# Mutating a minibinder against a RelE/ParE family toxin

The target, a type II toxin-antitoxin system RelE/ParE family toxin from Bacillales: MENYKVEVLPEANNDIDEIFDYILLDNPEAAYNMMDKIFSNLEQLTSFPKLGNKLDHKLIKYYEFRMLNIDPYVAFYRIMNNTVYIYRILHGARDYIKILKDDK

The starting minibinder, 65 residues long: NPEDDMTWKERAQAYKDMGIAYHLYLKAERGEKLTEEEIQLAIKGSKSKHRADRKQAKKVLKEIQ

Predicted structure:
């Protein structure tokens, strides 16, 4: 099986840091456990890039985003060639359609 | 800031190192003595280039001094 490269884009890196900072205020151990969980899930995409479900919403279907659940967060990514690009990691309750349509 | 040059795997390792240092801080805080290996791990996590928890890293260094 061919391994994919995973690239975490700058805004997704910032999302990860914000998640850490948010949880850290409440429970430092939980914050570090969530980081382990997030990165462990991203590592799975190197071998299983189609693990996340296709995001089939009419407003962004053209972009072919996929969603990987990292409860309570969702990683939004695209597969281009042999590279998985992680665009955002957002809480599942957020309005991600609006966020993903932004040109960032 | 040198943190901008980190790959995601390097960032993952930085968070892991910081978490190890945090747990060693707790061990020291409750009065348990750290082994030499544990002291080196605490120092490693305290020198993490990732800015997200530099405050915690400084706490670890103070406790083992």
């Amino acid at each position: 099986m061919e391994n994919y490269k995973v690239e975490v884009l700058p805004e997704a890196n910032n999302d990860i840091d914000e998640i850490f900072d948010y949880i850290l205020l409440d429970n430092p151990e939980a914050a570090y456990n969530m980081m382990d969980k997030i990165f462990s899930n991203l590592e799975q995409l190197t071998s299983f890039p189609k693990l996340g479900n296709k995001l089939d919403h009419k407003l962004i279907k053209y972009y072919e985003f996929r969603m990987l659940n990292i409860d309570p967060y969702v990683a939004f990514y695209r597969i281009m060639n042999n590279t998985v690009y992680i665009y955002r990691i957002l809480h599942g309750a957020r309005d991600y359609i609006k966020i993903l349509k932004d040109d960032k | 800031n040198p943190e901008d040059d980190m790959t995601w795997k390097e960032r993952a390792q930085a968070y892991k190192d910081m978490g190890i240092a945090y747990h060693l801080y707790l061990k020291a805080e409750r009065g348990e003595k750290l082994t030499e290996e544990e002291i080196q791990l605490a120092i490693k996590g305290s020198k993490s280039k990732h800015r997200a928890d530099r405050k915690q890293a400084k706490k670890v260094l103070k406790e083992i001094q």

The site lies mostly on target helices, where F20, Y32, M35 and F39 offer hydrophobic surface beside acidic D17 and E43, and extends to strand residues V6 and V8. The binder meets it mainly with helix 1.

Every structure and binding effect here is a computed estimate, not a measurement. Each step mutates the incumbent, the best design so far. Below, residues belong to the binder unless marked as the target's.

## 1. T7→D

What happens to binding in the T7→D variant? It likely goes down. Neither side chain at this loop position keeps contact with the target, so the contacts leave the loss unexplained.

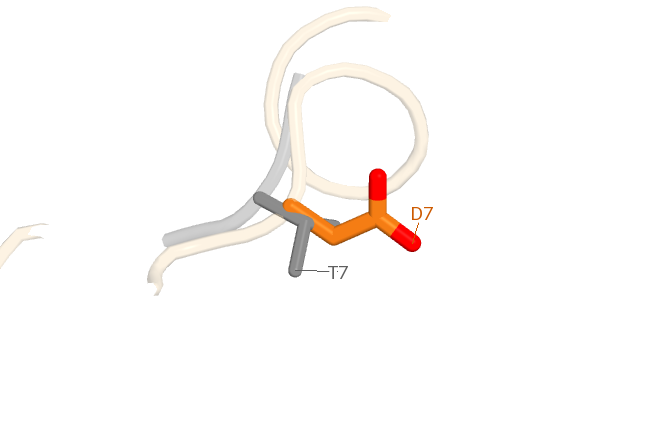
T7→D, with the old side chain gray and the new one orange; target residues, blue in close-ups, are too distant to appear here. The close-ups each come from a single predicted structure, whose polar contacts are dashed; some don't hold up in repeat predictions, and the text doesn't count them.

## 2. H23→N, R51→P, Q56→M

Do these mutations improve binding, or are they a liability? They are a predicted liability. H23 and Q56 lose glancing contacts with target E29 and Y32, respectively. Position 51 has no stable partner before or after, though proline may disturb helix 3.

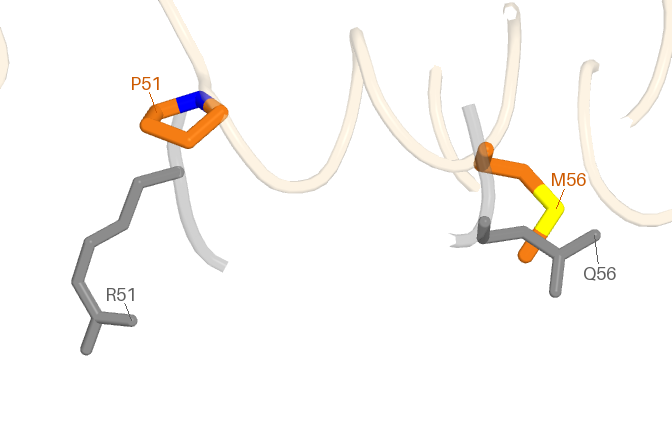
Q56→M and R51→P, with the old binder overlaid on the new pose and no target residue in range.

## 3. G45→S

Does G45→S weaken the interaction? No, the modelled interaction is essentially unaffected. Neither residue engages the target from this spot in helix 2, and the starting design remains the incumbent.

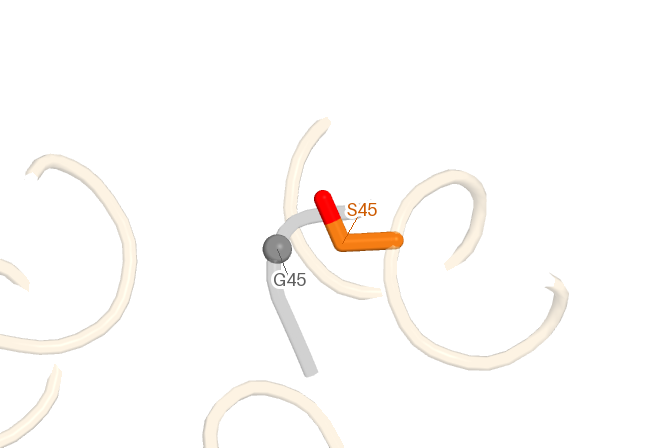
G45→S, with no target residue near enough to draw.

## 4. W8→V

What happens to binding with W8→V? It likely falls sharply. Tryptophan hydrogen-bonds to the backbone of target V6 and rests against target V6, V8, F39, L42 and E43. Valine has neither its reach nor its ring NH, which may explain why the variant cannot be placed reliably.

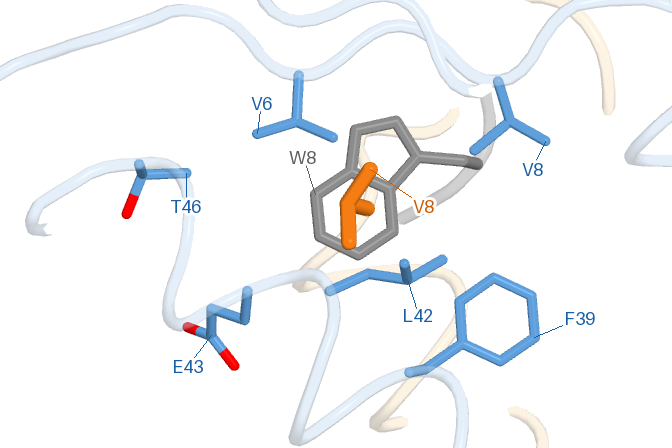
W8→V among target V6, V8, F39, L42, E43 and T46.

## 5. T7→D, M18→S, Q56→M

Does this trio help binding or hurt it? It greatly improves predicted binding, and all three mutations enter the incumbent.

M18 lies against target F20 and Y32. S18 concentrates on that tyrosine, keeping the packing and adding side-chain and backbone hydrogen bonds. D7 still has no lasting contact, and M56 only grazes target Y32. Elsewhere, H23 gains a hydrogen bond to target E29, and R51 a salt bridge to target D21.

These polar links plausibly outweigh the costs: W8 loses its packing on target F39, K9 loses its salt bridge to target E43, and E3 approaches the like-charged target D17. No single mutation can take the credit.

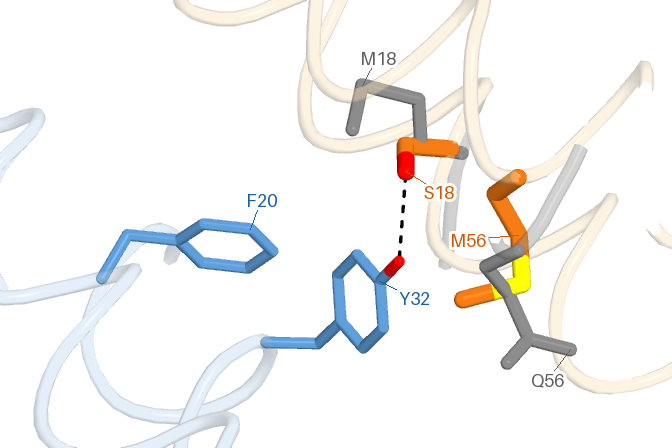
M18→S and Q56→M beside target F20 and Y32.

## 6. R11→H, K16→Q, Y22→F

Do these helix 1 mutations weaken the interaction? Yes, the prediction is much weaker. H11 hydrogen-bonds to target N13 and D17 but gives up arginine's salt bridge to that aspartate. Position 16 still skims target D36, while F22 keeps the packing on target P28 and Y32 and adds E29. The lost salt bridge is a plausible cause, though it is not isolated.

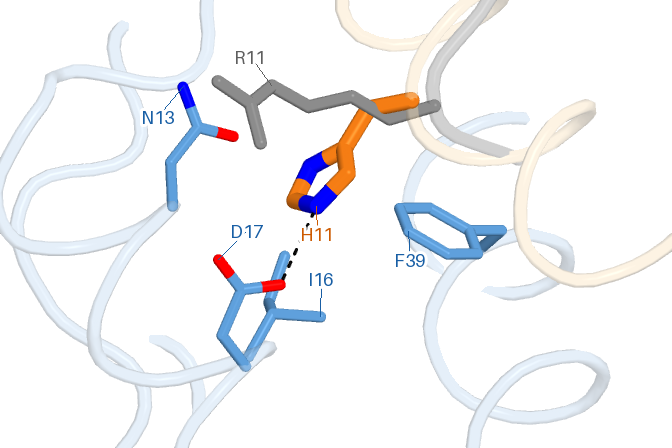
R11→H with target N13, I16, D17 and F39.

## 7. A12→L, Y15→R, A52→G

What happens to binding in this variant? It likely drops steeply. In the incumbent, A12 touches target F39, A52 touches target F20, and Y15 spans target F20, M35 and F39 while hydrogen-bonding to target D17. The variant has no dependable pose. Arginine may suit that hydrophobic patch poorly, but any of the three could contribute.

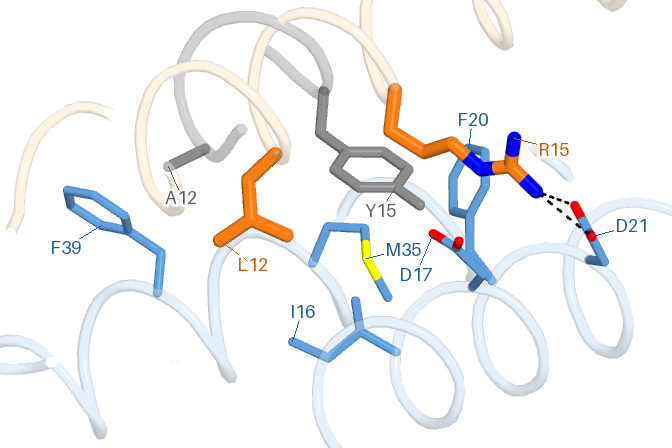
Y15→R and A12→L with target I16, D17, F20, D21, M35 and F39.

## 8. D53→L

Does D53→L improve binding, or is it a liability? It improves predicted binding and joins the incumbent. Neither residue holds a target contact, so the gain has no direct explanation. Leucine may stabilize helix 3, or removing a negative charge may help near an acidic site.

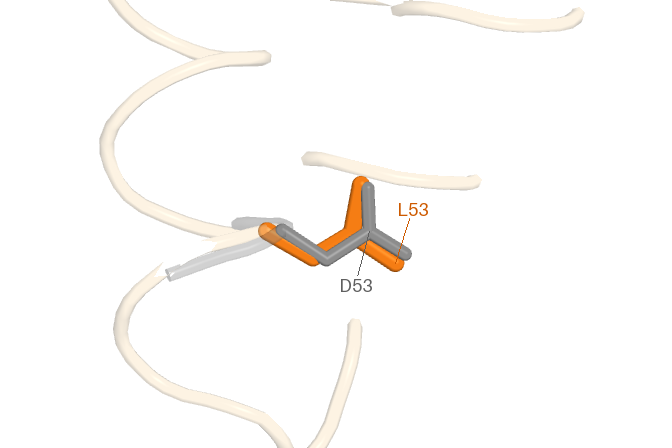
D53→L, with no target residue close enough to show.

## 9. K9→S, A12→M, K16→M

Does this set weaken the interaction? Yes, it is expected to weaken it severely. In the new incumbent, K9 brushes target E43, A12 meets target F39, and K16 forms a salt bridge with target D36. The variant's placement is uncertain, but removing two lysines plausibly costs attraction to those acids.

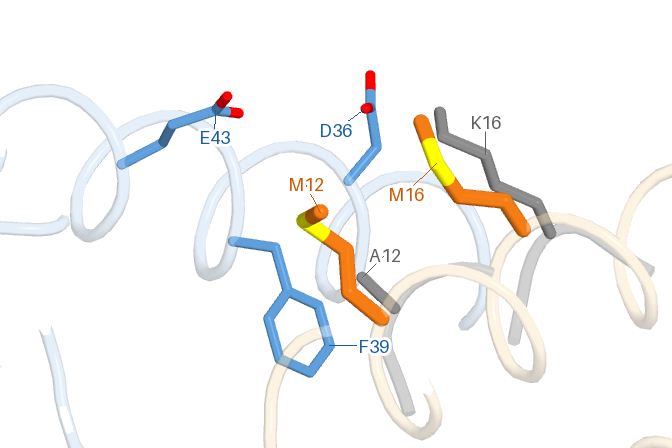
A12→M and K16→M near target D36, F39 and E43.

## 10. S18→I

What does S18→I do to binding? It likely lowers it a great deal. Isoleucine packs against target F20 and Y32, but both hydrogen bonds to that tyrosine disappear, as does the bridge from K16 to target D36. Hydrophobic contact seems a poor substitute for serine's polar links.

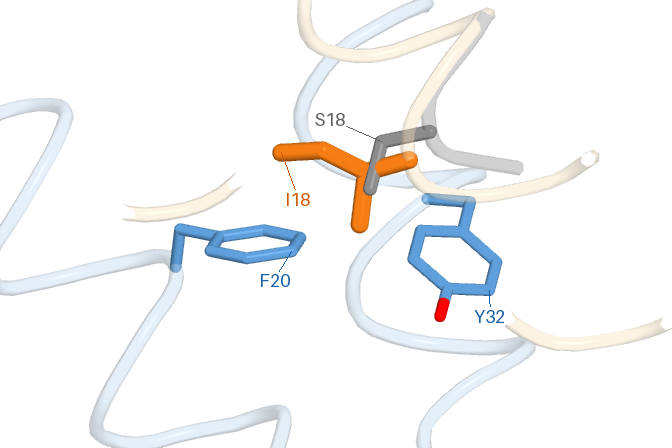
S18→I beside target F20 and Y32.

## 11. A12→V, K16→R, R51→Q

Is this combination a help or a liability? It is a liability for computed binding. V12 retains contact with target F39, but R16 only grazes target D36, and Q51 loses the link to target D21. The two missing salt bridges may account for the decline. Keeping a charge, as R16 does, need not keep its pairing.

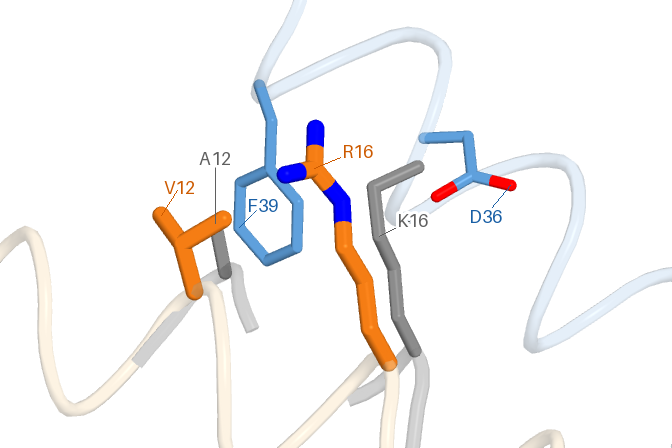
A12→V and K16→R with target D36 and F39.

## 12. K16→L, G19→N, Y22→I

Do these mutations loosen the interaction? Yes, the modelled interaction is far weaker, and no trustworthy pose emerges. Leucine cannot reproduce the salt bridge to target D36. Asparagine may crowd target Y32, which G19 just reaches, and isoleucine may fail to cover target P28, E29 and Y32 as the Y22 ring does.

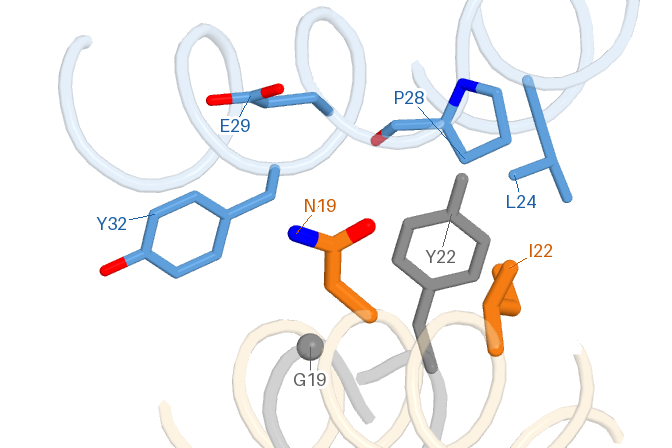
Y22→I and G19→N with target L24, P28, E29 and Y32.

## 13. Y15→V

What happens to binding in the Y15→V variant? It likely goes far down. Valine still touches target M35 and F39 but loses target F20 and the hydrogen bond to target D17. R11 also loses its packing on target N13, and S18 its backbone bond to target Y32. Y15 therefore appears to help seat its neighbours.

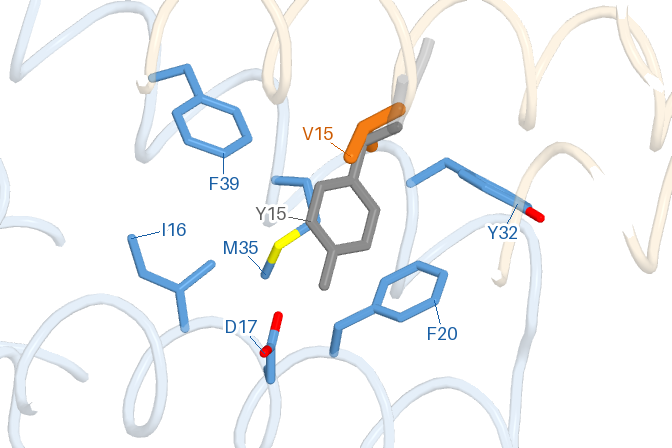
Y15→V among target I16, D17, F20, Y32, M35 and F39.

## 14. A12→R

Does A12→R improve binding, or is it a liability? Neither; it is predicted to be neutral, and alanine stays. Arginine keeps contact with target F39 and adds a hydrogen bond to target S40 and a salt bridge to target E43. Meanwhile, K16 loses its bridge to target D36, and W8 trades target L42 for F39. A long side chain can fit here, but the gains and losses seem to cancel.

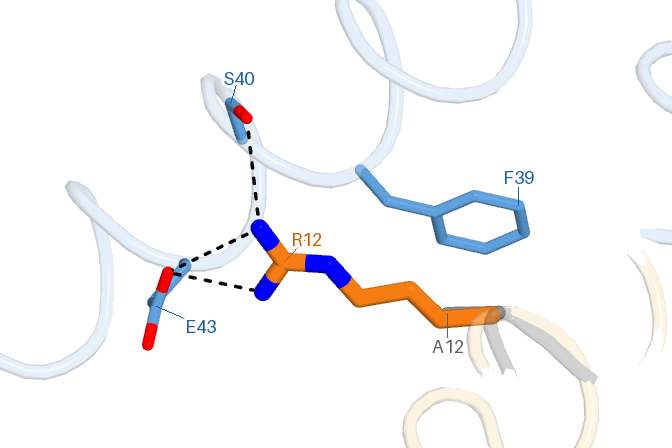
A12→R with target F39, S40 and E43.

## 15. R11→S, Y15→F, M56→V

Does this trio weaken the interaction? Yes, predicted binding suffers badly. F15 preserves the ring's packing, but positions 11 and 15 both lose their polar links to target D17. S18 also loses its hydrogen bonds to target Y32, which position 56 still only skims. Releasing target D17 is a reasonable suspect, though the individual effects cannot be separated.

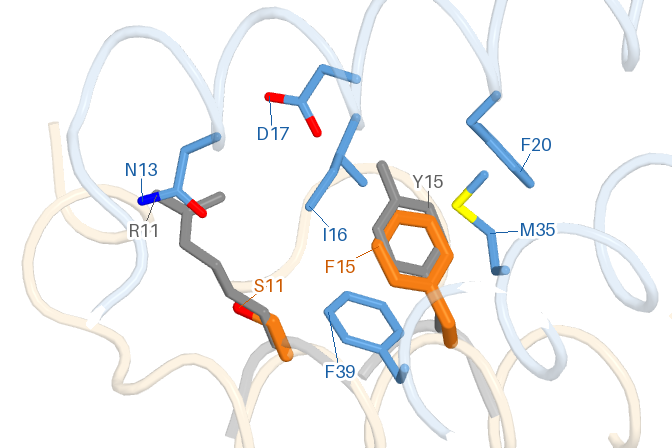
Y15→F and R11→S with target N13, I16, D17, F20, M35 and F39.

## 16. S18→F

How does binding respond to S18→F? It likely goes down. Phenylalanine covers target F20, L24 and Y32 but forfeits serine's hydrogen bonds. Target Y32 also loses packing from Y22 while gaining a hydrogen bond from H23. The new contacts may explain why this larger residue costs less than isoleucine.

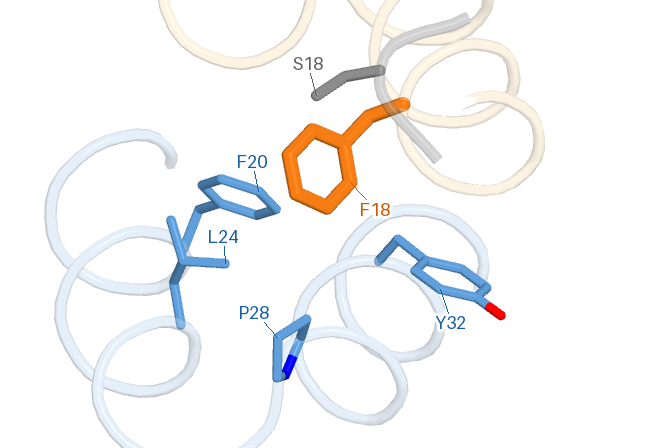
S18→F with target F20, L24, P28 and Y32.

## 17. R11→N, R51→K, M56→Y

Do these mutations help binding or hinder it? They are expected to hinder it greatly. The pose shifts, and Y56 packs against target F20 and L24 and hydrogen-bonds to target D21. N11 now rests on target F39, while K51 only brushes target N14 and D17. Positions 11, 16 and 51 all lose their salt bridges, which probably outweighs the added packing.

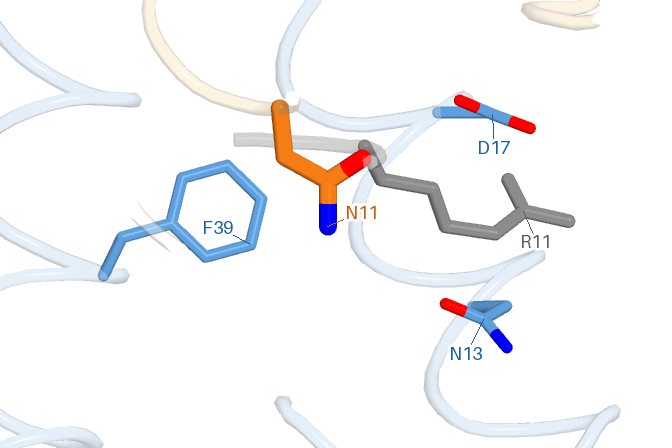
R11→N with target N13, D17 and F39.

## What this target wants

The best design comes from step 8, carries T7→D, M18→S, D53→L and Q56→M, and is predicted to bind far better than the start, with a confidently modelled interface.

Its sequence: NPEDDMDWKERAQAYKDSGIAYHLYLKAERGEKLTEEEIQLAIKGSKSKHRALRKMAKKVLKEIQ

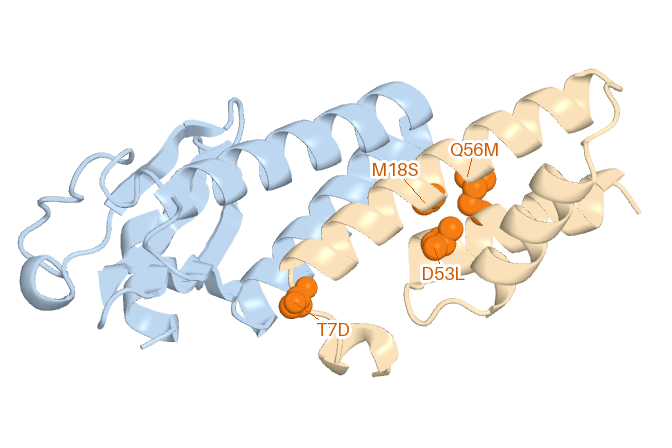
The final complex, with the target pale blue, the binder pale orange and side chains that differ from the start as orange spheres.

The predictions favor a helix anchored by two large aromatics: W8 at the target's strand, and Y15 across target F20, M35 and F39 with its hydroxyl reaching D17. Valine is very costly at either position. At position 18, they favor serine hydrogen-bonded to target Y32 over hydrophobic isoleucine or phenylalanine.

Around this core, they favor partners for the target's acids: R11 for D17, K16 for D36, R51 for D21 and H23 for E29, plus a ring at position 22 over target P28 and Y32. These preferences are less certain, because those positions change only in combinations. Position 12 accepts alanine or arginine, and position 53 does better with leucine than aspartate despite lacking a steady contact.

The main thing to avoid is trading hydrogen bonds and salt bridges for extra hydrophobic packing, which repeatedly accompanies weaker predicted binding.